Side-chain swaps in a nanobody against an HMA domain

The target is a heavy-metal-associated (HMA) domain-containing protein from Actinomycetota, possibly represented here by a single domain. The site combines a helical surface with neighbouring loops and strands.

Target sequence: MADLVTTRFTTTGMHCGSCSMLIQMSLEDIEGVESVLADNATGLTEVVYDPDLTNPGAIVHEIVKVGYGAEVAD

Starting nanobody: QVKLQQSGGGLVQPGGSLRLSCAASESLDNTLLAGWYRQAPGNQRELVATIISTGRTRYADSVKGRFTISRDNAKNTVYLQMNNLEPGDTAVYYCNLLVPYEGRYPEDYWGQGTQVTVSS

Here is the predicted structure of the unmutated complex.
Amino acid sequence: MADLVTTRFTTTGMHCGSCSMLIQMSLEDIEGVESVLADNATGLTEVVYDPDLTNPGAIVHEIVKVGYGAEVAD
Amino acid sequence: QVKLQQSGGGLVQPGGSLRLSCAASESLDNTLLAGWYRQAPGNQRELVATIISTGRTRYADSVKGRFTISRDNAKNTVYLQMNNLEPGDTAVYYCNLLVPYEGRYPEDYWGQGTQVTVSS
């Protein structure tokens, strides 16, 4: 079983439920991402992933690619 | 500003089918996401089906295998095919588009809503 990492991101511009759904569905396409929870009420996006397959930089890049801002929260 | 015009709702018996349509005033080619939501009285609005620009779809567990979202970009229209309808599907259905803009965050647009009633 792969060791999974959970990282939280501050996501800017995610002002509606459709915004969070787009982010979730887009990040789920990244190889190694196990689960995504994007919460437009708090602006936080939580991603569980296999660190051998992906990384926080790739996740930030994808969020920015679909039109939002992102930084690692903690 | 994108305007969305919905049609295709109504009254249907359990087991029946309906197709909802959502015609957009502008091209769907740049749309990041198209989706259908529903809201029954006293409940929160819930996601029914969504499709993103890559073609990936997502469905609520309660509608999987019965509902299909699709787009026809030539007609600028998003569809929801609803088969084997159940009384629990009774709700106002809303279509939604998420549209990108240069220099600002994407914006969502909503249709006016259409009533679907499943009753014997």
């Amino acid at each position: 079983m792969a060791d999974l990492v959970t990282t939280r991101f501050t996501t800017t511009g995610m002002h509606c439920g459709s915004c969070s759904m787009l982010i979730q569905m887009s990040l789920e396409d990244i190889e190694g991402v196990e689960s995504v929870l994007a919460d437009n009420a708090t602006g936080l996006t939580e991603v569980v992933y296999d660190p051998d397959l992906t990384n926080p930089g790739a996740i930030v890049h994808e969020i920015v690619k679909v039109g939002y801002g992102a930084e690692v929260a903690d | 500003q994108v305007k969305l015009q919905q049609s295709g709702g109504g009254l249907v018996q359990p087991g029946g089918s309906l197709r909802l349509s959502c015609a957009a005033s502008e091209s769907l080619d740049n749309t990041l996401l198209a989706g259908w939501y529903r809201q029954a009285p006293g409940n929160q609005r819930e996601l029914v089906a969504t499709i993103i620009s890559t073609g990936r779809t997502r469905y609520a567990d309660s509608v999987k295998g019965r509902f299909t979202i699709s787009r026809d970009n030539a007609k600028n229209t998003v569809y929801l095919q609803m088969n084997n309808l159940e009384p629990g599907d009774t709700a106002v259905y809303y279509c939604n588009l998420l549209v990108p803009y240069e220099g600002r965050y994407p914006e969502d647009y909503w249709g006016q809503g259409t009533q679907v009633t499943v009753s014997s």

All structures and binding outcomes are computed, and none has been measured. Numbering is sequential along each chain rather than by an antibody scheme.

Initially, the nanobody's CDR1 and CDR2 loops cover target Met21, Leu22 and Met25 and reach the acidic Glu28 and Asp29. CDR3 spans the target surface from Ser18 to Tyr68. Each mutant is made from, and compared with, the best design so far, called the incumbent.

Swapping tyrosine 105 to phenylalanine and aspartate 108 to glutamate gives tighter computed binding. The CDR3 ring loses its hydrogen bond to target Thr12 but still lies against Thr12, Gly13 and Tyr68. The longer Glu108 keeps touching target Cys16 and adds a hydrogen bond to Ser18, a possible source of the gain. Both swaps carry forward.

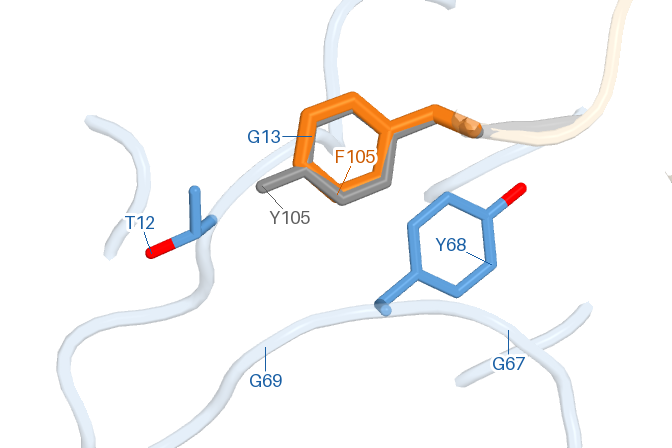
Tyrosine 105 to phenylalanine near target Thr12, Gly13 and Tyr68, with the old side chain gray, the new one orange and target residues blue. The close-ups each come from a single predicted structure, whose polar contacts are dashed; the text counts only contacts that most of the models share.

The mutant with leucine 98 to asparagine and phenylalanine 105 to tryptophan is predicted to underperform the incumbent by a wide margin. In CDR3, Leu98 fits against target Ser18, Cys19 and Leu22, whereas Asn98 only hydrogen-bonds to Ser18. Trp105 keeps the ring contacts and adds target His15, so lost nonpolar contact at 98 is the likelier cause.

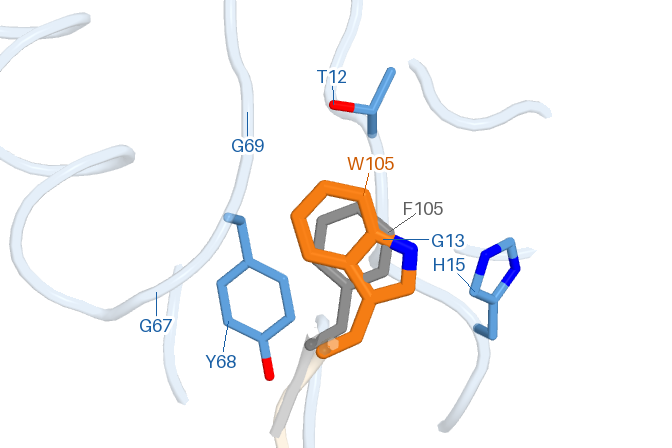
Phenylalanine 105 to tryptophan near target Thr12, His15 and Tyr68.

With arginine 58 to serine, predicted binding holds about steady. This CDR2 position gives up target Met21 and a salt bridge to Glu28 but retains Met25. Framework Leu47 picks up Met21, and framework Tyr37 bonds to the target's Ser18 backbone, perhaps compensating. The incumbent stays.

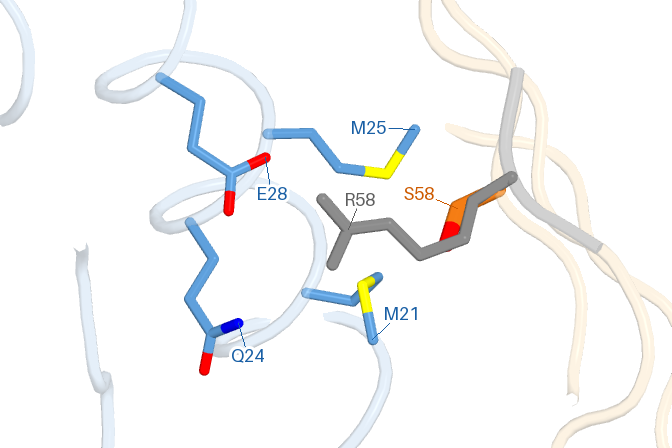
Arginine 58 to serine near target Met21, Met25 and Glu28.

Computed binding is much weaker for leucine 98 to tyrosine with proline 106 to leucine. No reliable complex emerges, so the new contacts are unknown. The pair alters both the leucine beside target Cys19 and a rigid CDR3 proline resting on target Gly67 and Tyr68, and either could matter.

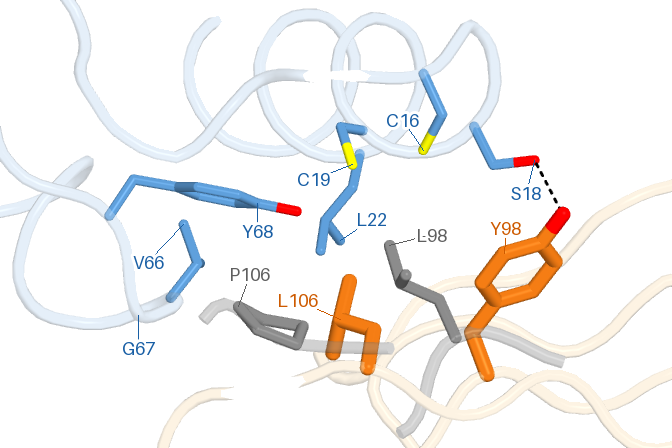
Leucine 98 to tyrosine and proline 106 to leucine near target Cys19, Leu22, Gly67 and Tyr68.

Arginine 56 to tyrosine with leucine 98 to tryptophan falls far behind the incumbent in the prediction. The binding orientation is again uncertain. Tyrosine cannot reproduce the CDR2 arginine's salt bridge to target Asp29, and tryptophan may be too bulky for the leucine's place.

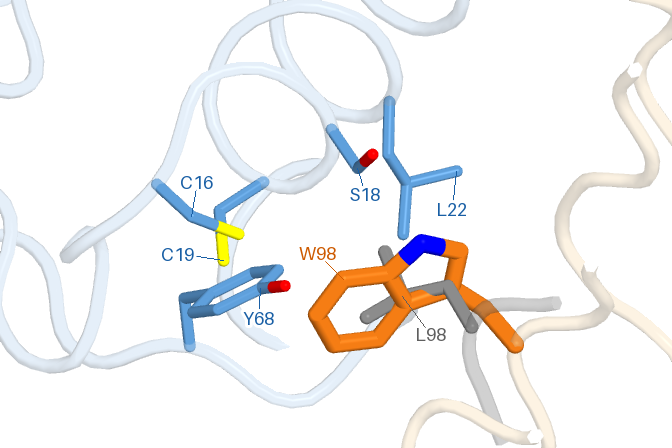
Leucine 98 to tryptophan near target Ser18, Cys19 and Leu22.

For leucine 32 to aspartate with phenylalanine 105 to tyrosine, modelled binding deteriorates. Asp32 in CDR1 still touches target Leu22, but sets a charge against a nonpolar side chain, which is probably unfavourable. Tyr105 trades target Tyr68 for His15, and the binder's Pro106 loses target Gly67.

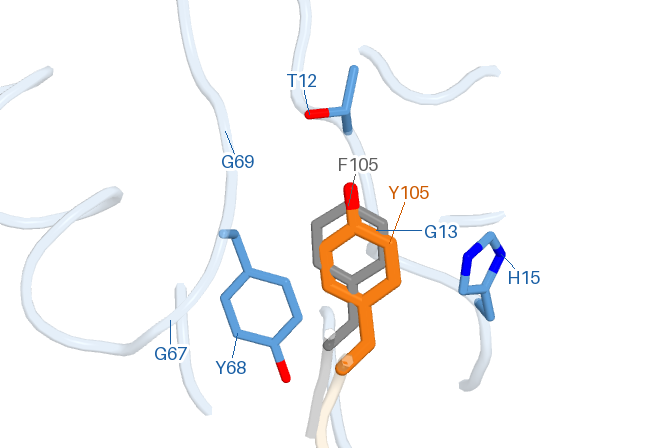
Phenylalanine 105 to tyrosine near target Thr12, His15 and Tyr68.

Leucine 32 to isoleucine with leucine 98 to alanine yields far weaker computed binding. No dependable structure is available to explain it. Both original leucines touch target Leu22, and alanine removes most of one side chain. Smaller, larger and polar replacements at 98 all accompany large losses, suggesting a close fit, though none is tested alone.

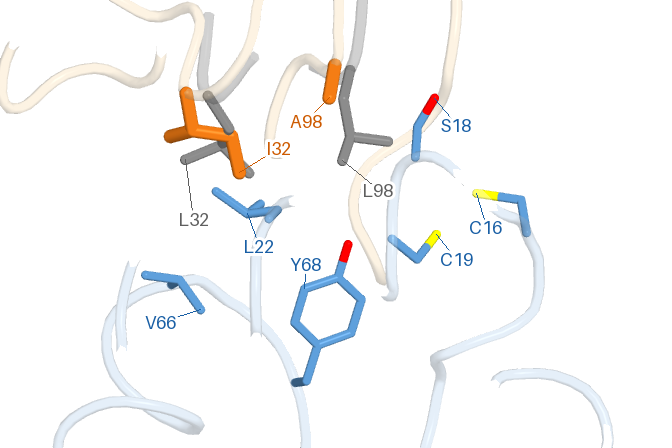
Leucine 98 to alanine and leucine 32 to isoleucine near target Cys19, Leu22 and Val66.

The pairing of isoleucine 52 to asparagine and phenylalanine 105 to tyrosine is expected to underperform the incumbent. Ile52 in CDR2 bridges target Leu22 and Met25, while the polar Asn52 reaches only Met25. Tyr105 preserves the ring contacts, which points to poorer coverage of the nonpolar helix face.

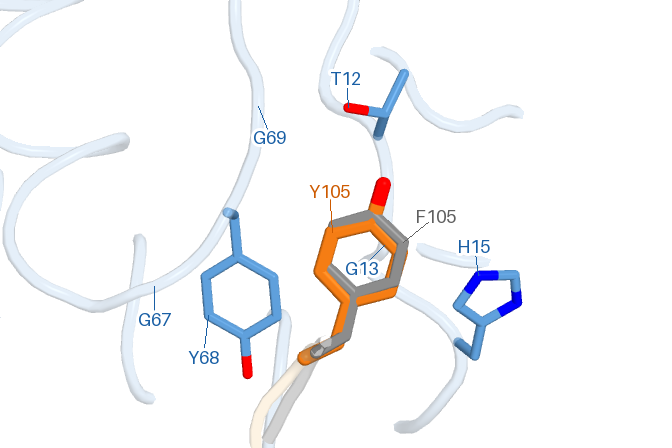
Phenylalanine 105 to tyrosine beside target Thr12, Gly13 and Tyr68.

With asparagine 96 to histidine and glutamate 108 to tyrosine, predicted binding declines. His96 in CDR3 maintains the hydrogen bond to target Ser18, while Tyr108 keeps Cys16 but forfeits its own bond to that serine. CDR2 also loses some contact with target Met25 and Asp29. Two added rings may suit this polar spot poorly.

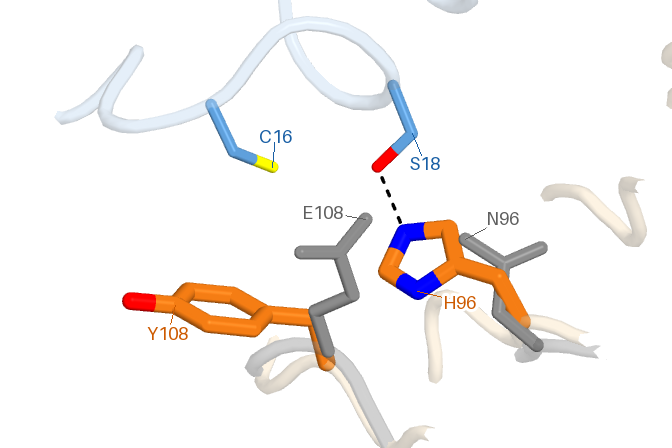
Asparagine 96 to histidine and glutamate 108 to tyrosine near target Cys16 and Ser18.

Leucine 32 to methionine gives weaker computed binding. Met32 retains target Leu22 and extends to Val66, but the binder's Thr54 loses a hydrogen bond to target Asp29 and its Pro106 leaves target Gly67. Nonpolar character evidently is not enough here, and leucine's shape may matter too.

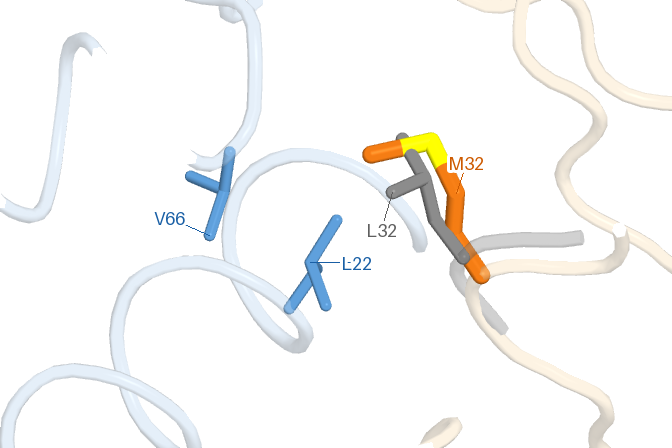
Leucine 32 to methionine near target Leu22 and Val66.

Leucine 33 to valine with phenylalanine 105 to tryptophan trails the incumbent in the prediction. Leu33 in CDR1 spans target Ser18, Met21 and Leu22, while the shorter valine reaches only Leu22. Trp105 keeps the ring contacts, but the binder's Leu98 slips off target Leu22. An underfilled interface at 33 is a plausible explanation.

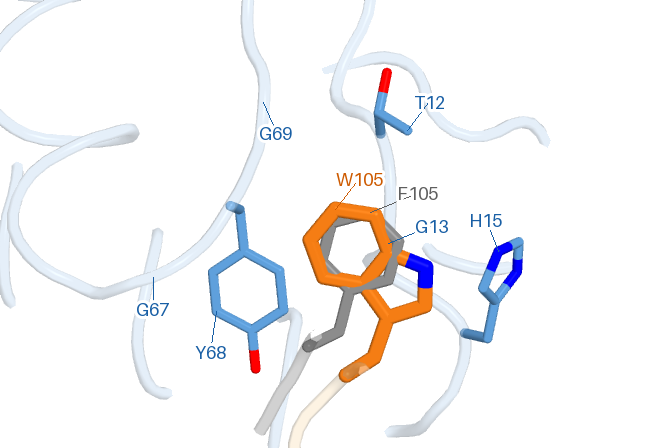
Phenylalanine 105 to tryptophan beside target Thr12, Gly13 and Tyr68.

For leucine 33 to phenylalanine, modelled binding improves. The ring meets the same target Ser18, Met21 and Leu22, and probably fills the space more completely. Framework Tyr37 gains a bond to the target's Ser18 backbone and framework Leu47 reaches target Met21, although binder Thr54 and Arg58 each shed contact. This mutant becomes the incumbent.

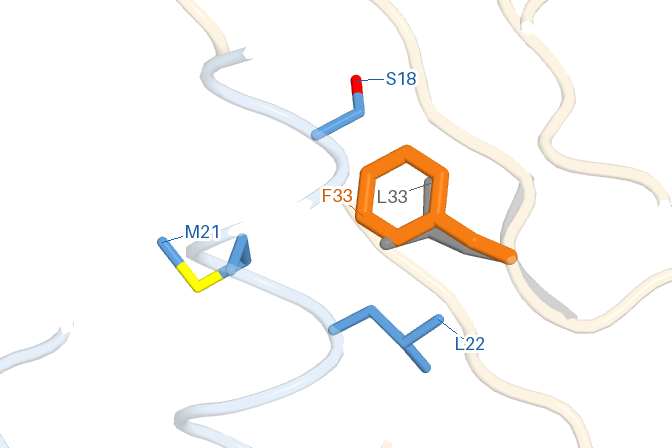
Leucine 33 to phenylalanine near target Ser18, Met21 and Leu22.

Computed binding is weaker for leucine 32 to glutamate with arginine 58 to leucine. Glu32 places a charge against target Leu22, and Leu58 keeps target Met25 without the Glu28 salt bridge. Since serine at 58 loses that bridge at no clear cost, the swap at 32 is the stronger suspect.

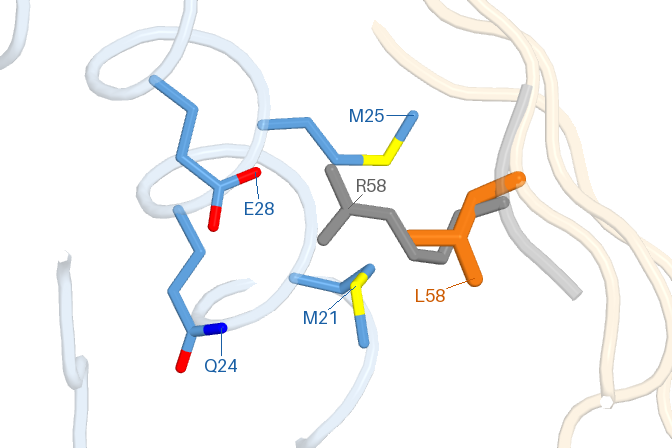
Arginine 58 to leucine near target Met25 and Glu28.

Phenylalanine 105 to tyrosine is predicted to roughly match the incumbent, which stays. The hydroxyl restores the hydrogen bond to target Thr12 without evident benefit. This suggests that the earlier paired results owe more to the swaps at 108, 32 and 52 than to the hydroxyl, although the backgrounds differ.

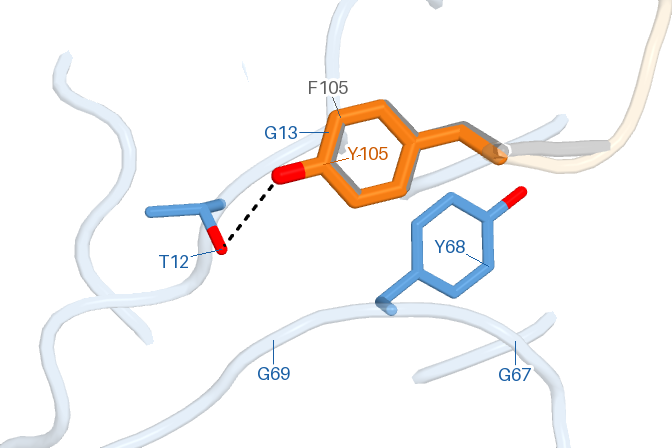
Phenylalanine 105 to tyrosine near target Thr12, Gly67 and Tyr68.

With arginine 56 to lysine and proline 100 to arginine, predicted binding improves. Lys56 keeps the salt bridge to target Asp29, adds one to Glu28 and hydrogen-bonds to the Met25 backbone. In CDR3, Pro100 has no persistent contact, whereas Arg100 bonds to the target's Lys65 backbone and touches Gly67. Either swap could account for the gain, and both carry forward.

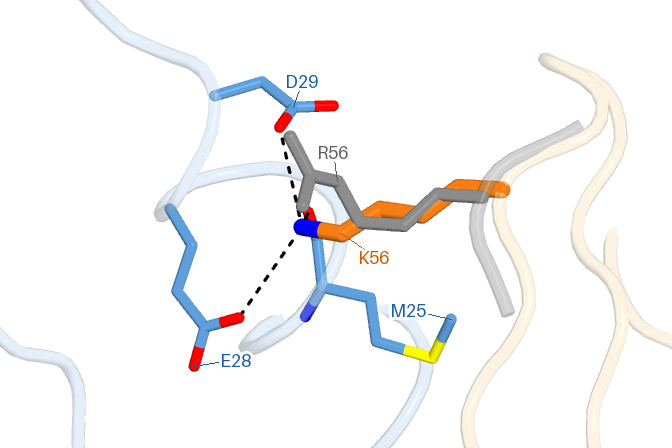
Arginine 56 to lysine near target Met25, Glu28 and Asp29.

On this new incumbent, phenylalanine 105 to tyrosine leaves computed binding essentially unaltered. The ring still meets target Thr12, Gly13 and Tyr68, now without a hydrogen bond. The hydroxyl again appears dispensable, and phenylalanine stays.

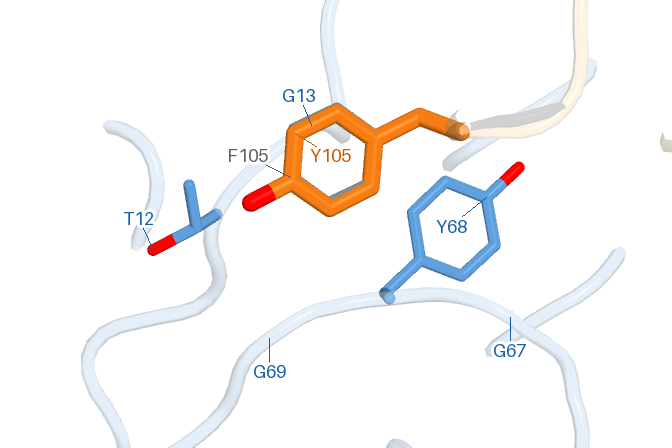
Phenylalanine 105 to tyrosine, shown with target Thr12, Gly13 and Tyr68.

Isoleucine 52 to arginine with phenylalanine 105 to tyrosine is expected to underperform the incumbent. Arg52 retains target Leu22 and Met25, bonds to the Met25 backbone and forms a salt bridge with Asp29. However, the binder's Lys56 loses its hold on that methionine, and its Tyr37 loses the bond to the target's Ser18 backbone. With Tyr105 neutral alone, arginine is the likely liability: like asparagine, it brings a polar group to a position that seems to prefer a nonpolar one.

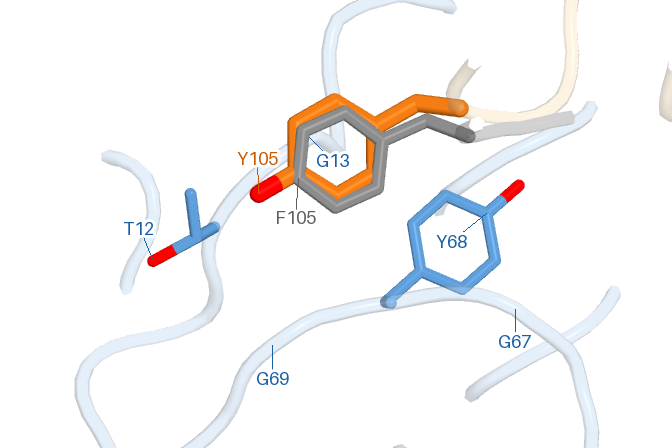
Phenylalanine 105 to tyrosine alongside target Thr12, Gly13 and Tyr68.

The best design overall combines leucine 33 to phenylalanine, arginine 56 to lysine, proline 100 to arginine, tyrosine 105 to phenylalanine and aspartate 108 to glutamate. It is predicted to bind far better than the starting nanobody, and its interface is modelled with confidence.

Final nanobody: QVKLQQSGGGLVQPGGSLRLSCAASESLDNTLFAGWYRQAPGNQRELVATIISTGKTRYADSVKGRFTISRDNAKNTVYLQMNNLEPGDTAVYYCNLLVRYEGRFPEEYWGQGTQVTVSS

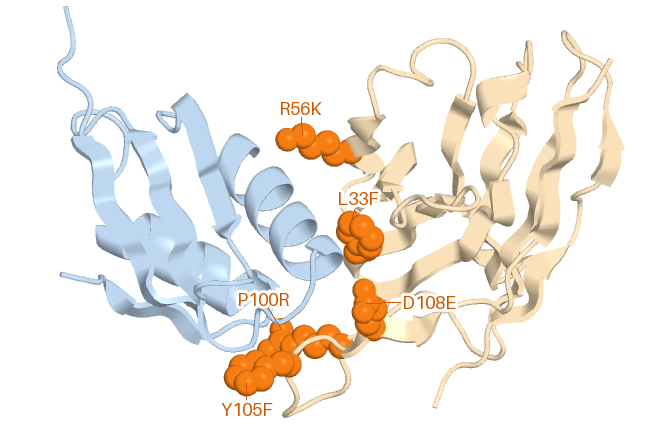
The final complex, with the target pale blue, the binder pale orange and side chains that differ from the start as orange spheres.

For this target, the predictions favor close nonpolar coverage of the helix bearing Met21, Leu22 and Met25. The binder supplies it with leucines at 32 and 98, isoleucine at 52 and phenylalanine at 33, the only gain traced to a single swap. Target Ser18 takes hydrogen bonds from binder Tyr37 and Asn96, with binder Glu108 nearby against target Cys16.

At the edges, the favored design presents Lys56 to target Glu28 and Asp29, Arg100 to the target's Lys65 backbone, and Pro106 plus either phenylalanine or tyrosine at 105 to target Tyr68. Binder position 58 tolerates serine. The predictions argue against replacing Leu32 or Leu98, shrinking residue 33, making residue 52 polar, or adding rings at 96 and 108 together, though most of this evidence comes from paired swaps.